# Reading a binding surface on a MarR regulator, swap by swap

The surface we are looking at is a pair of short strands, with the loops and helix ends beside them, on a MarR-family DNA-binding transcriptional regulator from Bryocella elongata. A helical minibinder of 71 residues lies across it. Every structure and binding effect here is calculated, and none is measured.

Target sequence: MIGKAATTRRLTHAVRDLLLAYKATLEEAVRPHGLTLPQLRMLHAVSEQNEVSAATIARLCHVTPQTLQAMLTRAVREGWIVRGTTQRNHRILTVSLTPEGENLLAIGQKAAIEIEDRMWSGVPRKALEETIEILERGTAGVGAPRTEQC

Starting binder: SDQEEFRQLSRELLQVMKRSRDDQLTFDAFKEQRAIQKAFTSGAISGAEALDRLRRLIAGLAEAVEREQAQ

This is the structural model for those sequences.
């Protein structure tokens, strides 16, 4: 089946190109706000939970502990987050967004939505749903966790 | 209004927090501000009580920051 093998390779290449284009465009959109894409991912990871451990953030952002420590130190000094331990759990360093961090996250999320709207303009919802199912099947077929950029 | 003054004092608290190098101190102050805010918006305490607590929090943090800078 000559067509399927070639089609599979083309699909894989297209997915890579799409991701790279999306990332580059988002990075350009948030740069004027003093925000890098790794920082935006960190703020997003913090926002997903009321209180989140530094270990969890490092895993979600796919960065080393040393890299994360530098990012968190910068974010505290910029006033985007606070970090500490609670009386109930003295052993786990937790991180929370400040109002300034929430605002910056909202700016990045808005930029992402606007880019996504442009990317898929004119594509019917049914086609998007079928594409999602196909990509999810491909992810499951690999059998390993996806390495995500933070 | 009490809401407007609460927002202004909360901004002042954040500025004092930025002057500190003590992450745990600022974390505790922020968590306390959030607790006061929750009590205020739920009606558990009055606006006057909320403002009073927030002013005391700011003053205590400012004093602690001065002690940091004296070292």
């Amino acid at each position: 089946m000559i067509g399927k093998a070639a089609t599979t390779r083309r699909l894989t290449h297209a997915v890579r190109d799409l991701l790279l284009a999306y990332k580059a465009t988002l990075e350009e959109a948030v740069r004027p706000h003093g925000l890098t894409l790794p920082q935006l991912r960190m703020l997003h990871a913090v926002s997903e939970q009321n209180e989140v451990s530094a270990a969890t953030i490092a895993r979600l952002c796919h960065v080393t502990p040393q890299t994360l420590q530098a990012m968190l130190t910068r974010a505290v000094r910029e006033g985007w987050i606070v970090r500490g331990t609670t009386q109930r759990n003295h052993r786990i360093l937790t991180v929370s967004l400040t109002p300034e961090g929430e605002n910056l996250l909202a700016i990045g999320q808005k930029a992402a939505i606007e880019i996504e709207d442009r990317m898929w303009s004119g594509v019917p919802r049914k086609a998007l749903e079928e594409t999602i199912e196909i990509l999810e099947r491909g992810t499951a077929g690999v059998g390993a966790p996806r390495t995500e950029q933070c | 209004s009490d809401q407007e003054e609460f927002r202004q004092l909360s901004r002042e608290l954040l500025q004092v927090m930025k002057r500190s190098r003590d992450d745990q101190l600022t974390f505790d102050a922020f968590k306390e501000q959030r607790a006061i805010q929750k009590a205020f918006t739920s009606g558990a305490i009055s606006g006057a009580e909320a403002l009073d607590r927030l002013r005391r929090l700011i003053a205590g943090l400012a004093e602690a920051v001065e002690r940091e800078q004296a070292q």

On the target, Val82, Arg83, Gly84 and Thr94 sit in the strands, Thr98 in a loop, and Pro99, Glu100 and Glu102 in the following helix. The binder residues we discuss run from 10 to 34, so any higher number is the target's. Each round is compared with the current lead, initially the starting binder.

## Round 1: Asp23Ser and Phe30Leu

We begin on the binder's second helix. Asp23 forms a salt bridge with target Arg83, and Phe30 rests against Val82, Leu97, Thr98 and Pro99.

The variant is predicted to bind much worse and is dropped. It has no reliable pose to inspect. Losing the charge or the ring could be responsible, and this round cannot separate them.

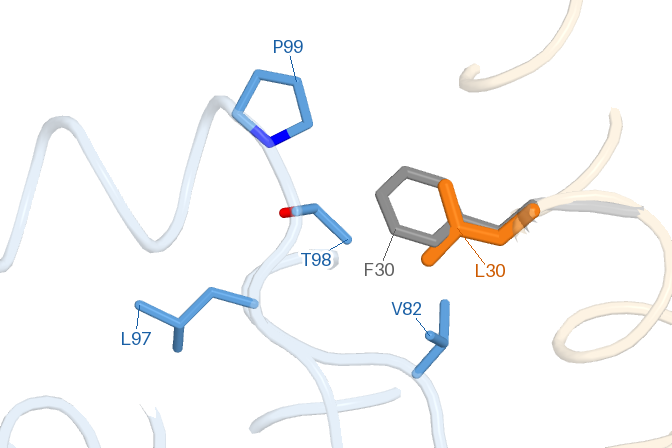
Phe30Leu overlaid on the earlier pose near Val82, Leu97, Thr98 and Pro99, with the old side chain gray, the new one orange and target residues blue. Only one of the repeated predictions is pictured each time, with dashes for its possible hydrogen bonds; the text goes by what most predictions agree on, which may be fewer bonds.

## Round 2: Thr26Met and Arg34Tyr

On the same helix, Thr26 grazes target Val82, while Arg34 brushes Leu97, Thr98, Pro99 and Glu102.

These swaps are expected to reduce affinity sharply, so the starting binder stays. The variant's placement is uncertain. Both swaps add hydrophobic bulk and one removes a positive charge, but we cannot assign the blame.

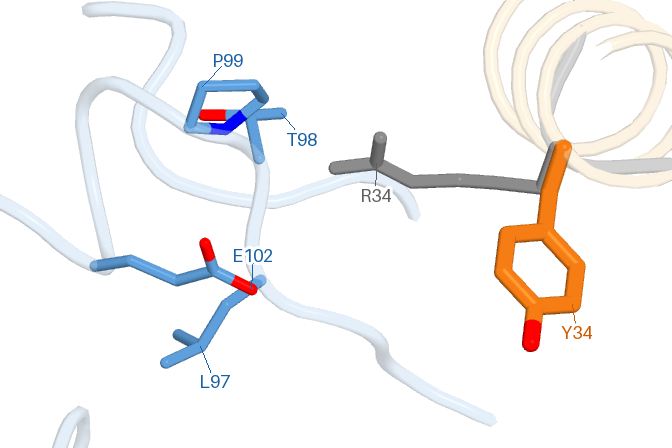
Arg34Tyr overlaid on the earlier pose beside target Leu97, Thr98, Pro99 and Glu102.

## Round 3: Arg34Glu

Now we reverse the charge of binder Arg34, which lies lightly against the target's stretch from Leu97 to Glu102.

The swap is predicted to be very harmful and is rejected. No dependable pose emerges, though repulsion between the new glutamate and target Glu102 is a plausible cause. Even a lightly touching residue can matter.

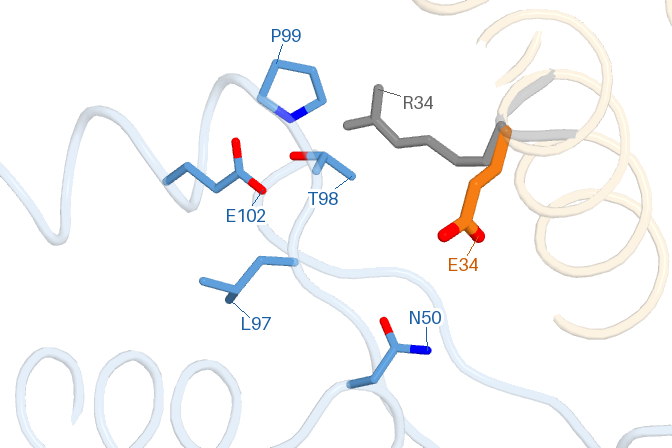
Arg34Glu overlaid on the earlier pose, with target Asn50, Leu97, Thr98, Pro99 and Glu102.

## Round 4: Phe30Leu

Here the binder's Phe30 changes alone, giving up the ring that covers target Val82 and Leu97 through Pro99.

This design is predicted to bind far worse, and we keep phenylalanine. Its position on the target is unresolved, so we can only suppose that leucine fits the patch poorly. The swap is enough to account for round 1, which leaves Asp23Ser unjudged.

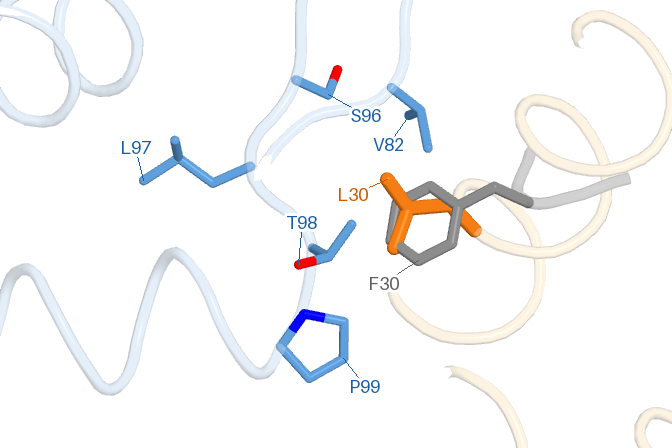
Phe30Leu with target Val82, Ser96, Leu97, Thr98 and Pro99.

## Round 5: Leu14Ile and Phe30Val

Leu14, on the binder's first helix, leans on target Pro99. Phe30 reaches that proline from the second helix, along with Val82, Leu97 and Thr98.

The pair is expected to enhance affinity, and this becomes the current lead. Ile14 touches Gly79, Thr98 and Pro99, while Val30 keeps only Val82 and Thr98. Binder Ser10 now meets Pro99 and Met17 meets Val82 and Thr98, although Lys18 loses its salt bridge to Glu100. Perhaps the smaller residue at 30 lets the first helix settle closer, but neither swap can take the credit from this round alone.

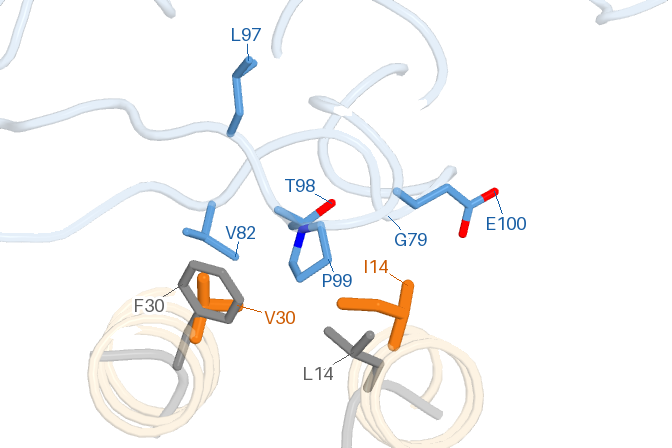
Phe30Val and Leu14Ile among target Gly79, Val82, Leu97, Thr98, Pro99 and Glu100.

## Round 6: Gln15Phe and Met17Val

On the first helix, Gln15 just reaches target Glu100, and Met17 lies against Gly79, Val82 and Thr98.

The result is predicted to bind worse, so neither swap is kept. Phe15 finds no lasting contact, Val17 only skims Val82, and binder Phe27 loses Thr94. Valine probably lacks methionine's reach, though Phe15 may contribute too.

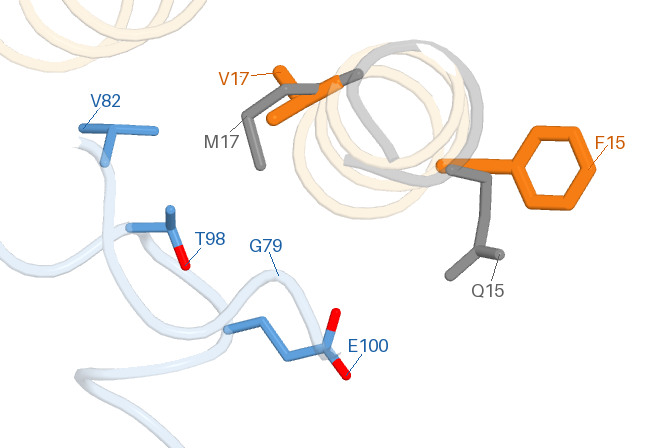
Met17Val and Gln15Phe near target Gly79, Val82, Thr98 and Glu100.

## Round 7: Val30Leu

Binder Val30 sits against target Val82 and Thr98, and this swap lengthens it by one carbon.

Leucine is expected to reduce affinity, and valine stays. Leu30 touches the same partners, but binder Met17 loses its hold on them. The longer side chain seems to keep its neighbor from the surface without adding anything itself.

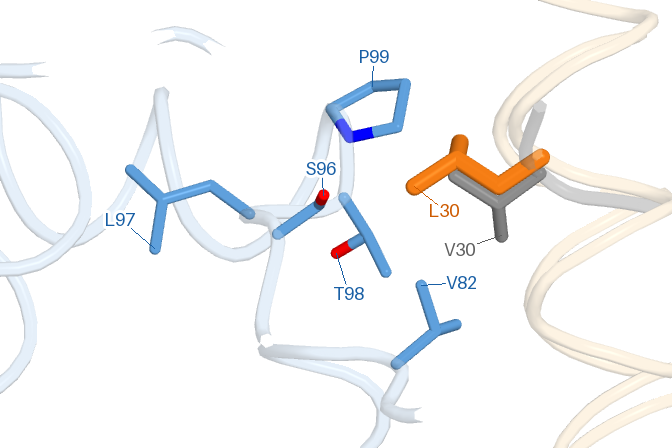
Val30Leu beside target Val82, Ser96, Leu97, Thr98 and Pro99.

## Round 8: Arg34Leu

In the current lead, Arg34 hydrogen-bonds to the target backbone at Leu97 and Thr98, rests on Pro99 and Glu102, and forms a salt bridge with Glu102.

Leucine is predicted to be severely harmful, so we discard it. The complex has no trustworthy arrangement. A hydrocarbon side chain offers neither hydrogen bonds nor charge, which likely explains the loss.

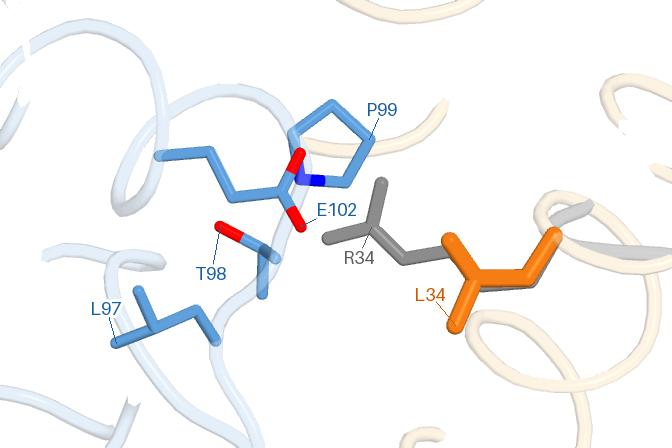
Arg34Leu overlaid on the earlier pose near target Leu97, Thr98, Pro99 and Glu102.

## Round 9: Val30Phe

We put the original ring back in place of Val30, which touches target Val82 and Thr98, while keeping Ile14.

The reversion is predicted to bind worse and is set aside. Phe30 regains Leu97 and Pro99, and the Lys18 bridge to Glu100 returns. However, binder Ser10 leaves Pro99, and Met17 leaves Val82 and Thr98.

This isolates valine's predicted benefit alongside Ile14, apparently through what it allows its neighbors to do. Size cannot be the whole story, since leucine fares worse than phenylalanine in the starting binder.

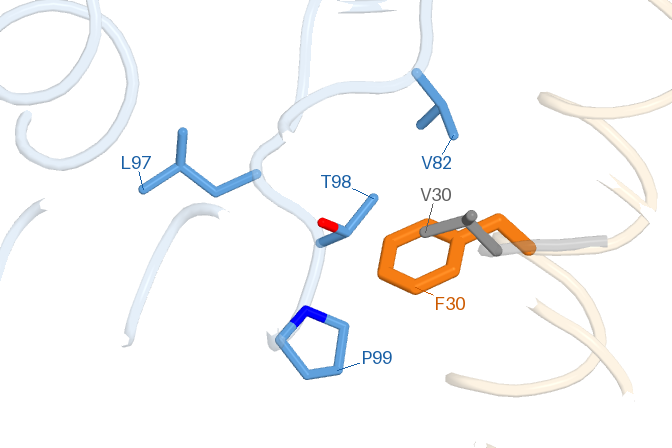
Val30Phe with target Val82, Leu97, Thr98 and Pro99.

## Round 10: Ile14Val

Back on the first helix, Ile14 contacts target Gly79, Thr98 and Pro99. The swap removes one carbon.

The trimmed design is predicted to bind better and takes over as the current lead. Val14 keeps Gly79 and Pro99 and trades Thr98 for Glu100. A compact side chain may nest more easily here, although that small shift in contacts hardly explains the gain.

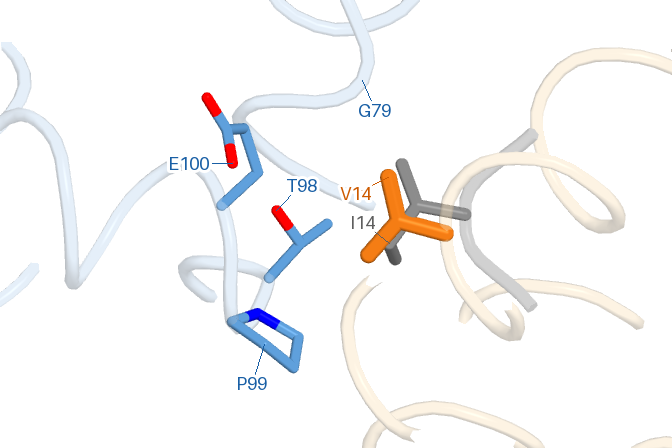
Ile14Val near target Gly79, Thr98, Pro99 and Glu100.

## Round 11: Ser10Asn and Val14Met

Binder Ser10 touches target Pro99, and Val14, one turn along, touches Gly79, Pro99 and Glu100.

Enlarging both is expected to reduce affinity greatly, and the lead is unchanged. Asn10 keeps Pro99, Met14 adds Thr98, and salt bridges form from binder Lys18 to Glu100 and Lys31 to Glu51. Meanwhile, Met17 loses Thr98, and Lys18 leaves Glu78 and Gly79. One or both swaps may displace the first helix, at a cost the new bridges do not repay.

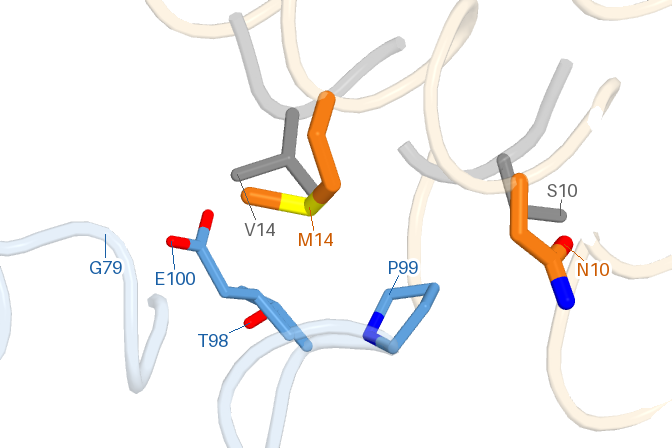
Val14Met and Ser10Asn beside target Gly79, Thr98, Pro99 and Glu100.

## Round 12: Asp23Val

Binder Asp23 lies against target Arg83 and pairs with its positive charge.

With valine there, the design is predicted to bind much worse, so aspartate remains. No convincing pose is found. The missing salt bridge is the likeliest reason, though aspartate may also help stabilize the start of the binder's second helix.

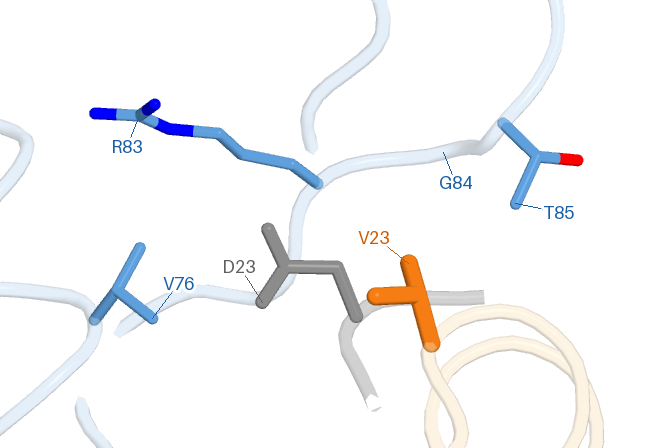
Asp23Val with target Val76, Arg83, Gly84 and Thr85.

## Round 13: Lys18Arg and Phe27Leu

Lys18 rests on target Glu78 and Gly79. Phe27, on the second helix, spreads over Val82, Arg83, Gly84, Thr86 and Thr94.

The combination is predicted to be strongly harmful and goes no further. Its binding position is unclear. Glycine leaves a strand's backbone open to a flat ring, so losing phenylalanine is a reasonable suspect, but we cannot clear Arg18.

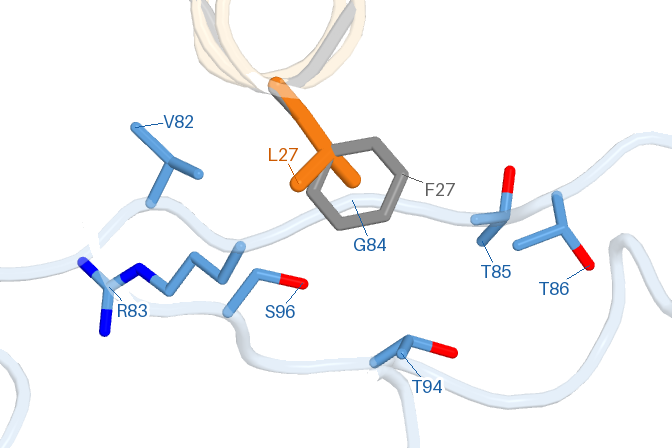
Phe27Leu overlaid on the earlier pose by target Val82 through Thr86, Thr94 and Ser96.

## Round 14: Met17Ala

In the current lead, binder Met17 contacts target Thr98. Alanine cuts it back to a methyl group.

We keep methionine, because the swap is expected to reduce affinity. Ala17 makes no persistent contact with the target. As with valine in round 6, a short side chain appears unable to span the gap.

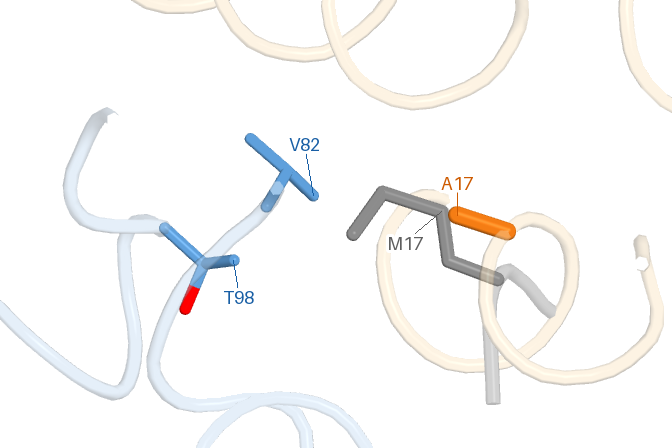
Met17Ala near target Val82 and Thr98.

## Round 15: Arg34Tyr

This time tyrosine comes alone, replacing an arginine that hydrogen-bonds to the target's Leu97 backbone and pairs with Glu102.

The variant is predicted to bind far worse and is not retained. It settles into no clear pose. Tyrosine can donate a hydrogen bond but, like glutamate and leucine, has no positive charge, suggesting that this site needs arginine's charge and reach.

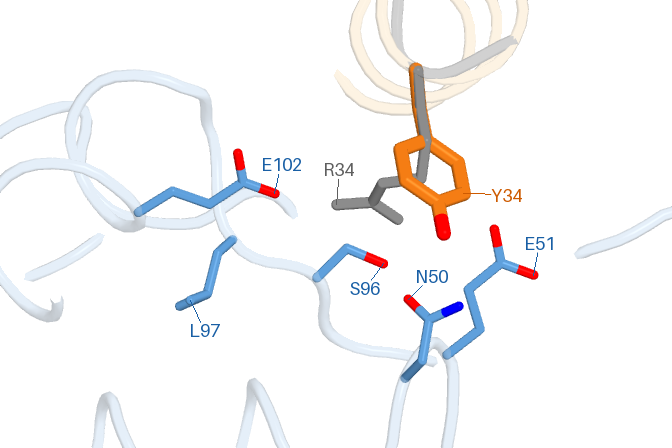
Arg34Tyr overlaid on the earlier pose with target Asn50, Glu51, Ser96, Leu97 and Glu102.

## Round 16: Ser10Val

Binder Ser10, which sits against target Pro99, becomes branched and hydrophobic.

A large drop in affinity is expected, so serine stays. Val10 still touches Pro99 and binder Arg34 gains a hydrogen bond to Ser96, but Val14 loses Gly79. Extra bulk may nudge the first helix away, which would also fit round 11. The contacts do not explain so large an effect.

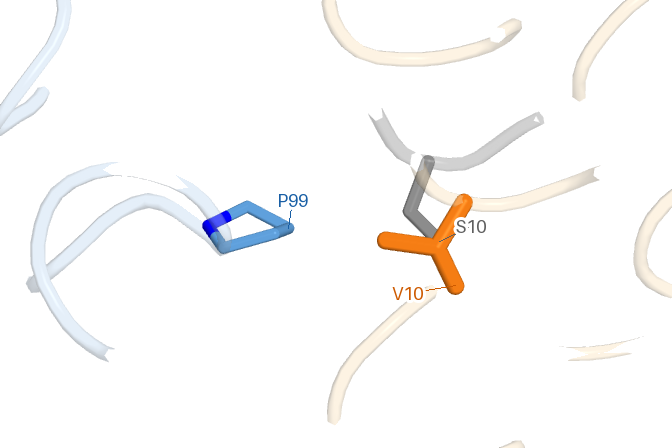
Ser10Val beside target Pro99.

## Round 17: Lys31Ala

Lys31, on the binder's second helix, has only a glancing contact with target Thr86.

The swap is predicted to be harmless, but it brings no clear gain and is not adopted. Ala31 stays off the target, and binder Asp23 loses its packing against Arg83 while keeping the salt bridge. This lysine probably contributes little.

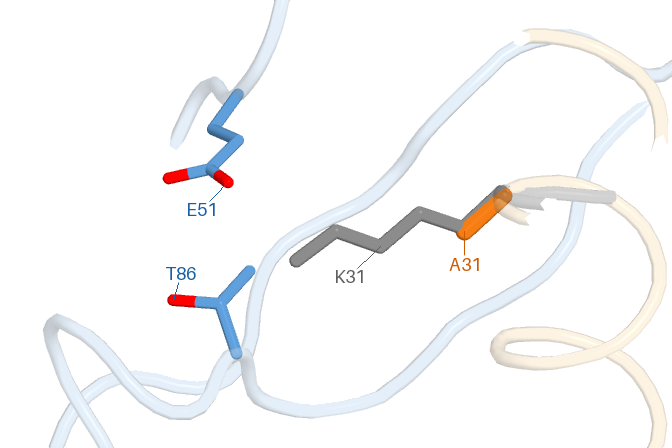
Lys31Ala with target Glu51 and Thr86.

## Round 18: Lys18Tyr and Phe27Trp

Binder Lys18 lies on target Glu78 and Gly79, and Phe27 covers Val82 through Gly84, Thr86 and Thr94. Both become large aromatic residues.

Together they are predicted to be highly harmful, and the lead stands. The variant cannot be placed with confidence. Tryptophan may be too broad for the site, or tyrosine may suit the acidic Glu78 poorly. As in round 13, the effects are entangled.

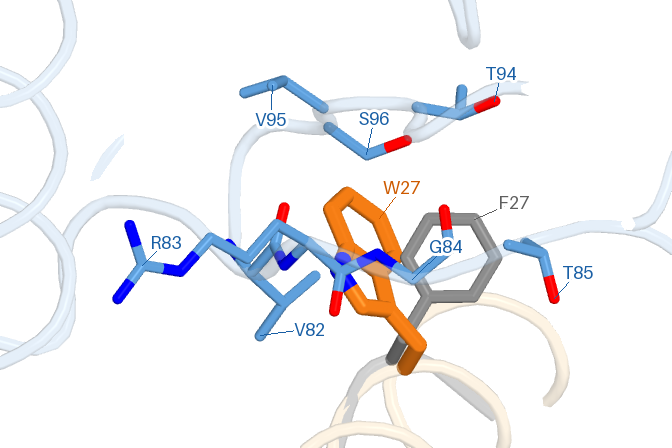
Phe27Trp overlaid on the earlier pose near target Val82 through Thr85 and Thr94 through Ser96.

## What this target wants

The best design overall comes from round 10. It differs from the start by Leu14Val and Phe30Val, has a confidently modelled interface, and is predicted to bind far better.

Final binder: SDQEEFRQLSRELVQVMKRSRDDQLTFDAVKEQRAIQKAFTSGAISGAEALDRLRRLIAGLAEAVEREQAQ

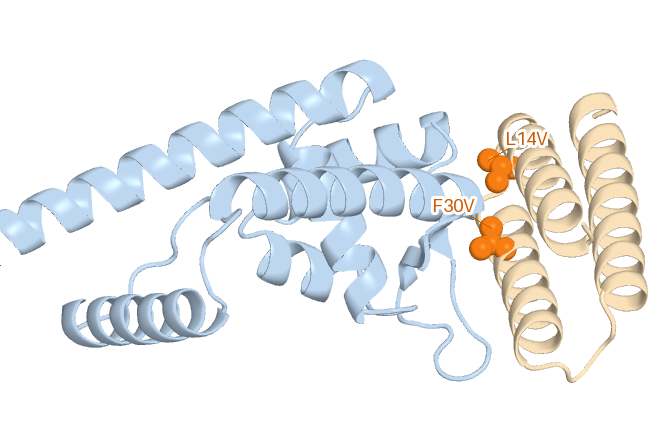
The final complex, with the target pale blue, the binder pale orange and the side chains that differ from the start as orange spheres.

Around the target's Val82, Thr98 and Pro99, the predictions favor compact side chains: serine at binder position 10 and valine at 14 and 30. Position 17 needs length, with methionine reaching Thr98.

On either side, they favor complementary charges. Binder Asp23 pairs with target Arg83, and Arg34 pairs with Glu102 while hydrogen-bonding to the Leu97 backbone. Phe27 across the strands and Lys18 against Glu78 and Gly79 are sensible to keep, although they are only ever changed together. Binder Gln24, hydrogen-bonded to Thr85, and Gln33, resting on Pro99, complete the interface but are untested. Lys31 appears dispensable.

The predictions argue against adding bulk at 10, 14 or 30, shortening 17, or giving up the charges at 23 and 34. They also warn against judging a side chain by its own contacts, since on this surface a smaller residue can do better by letting its neighbors reach the target.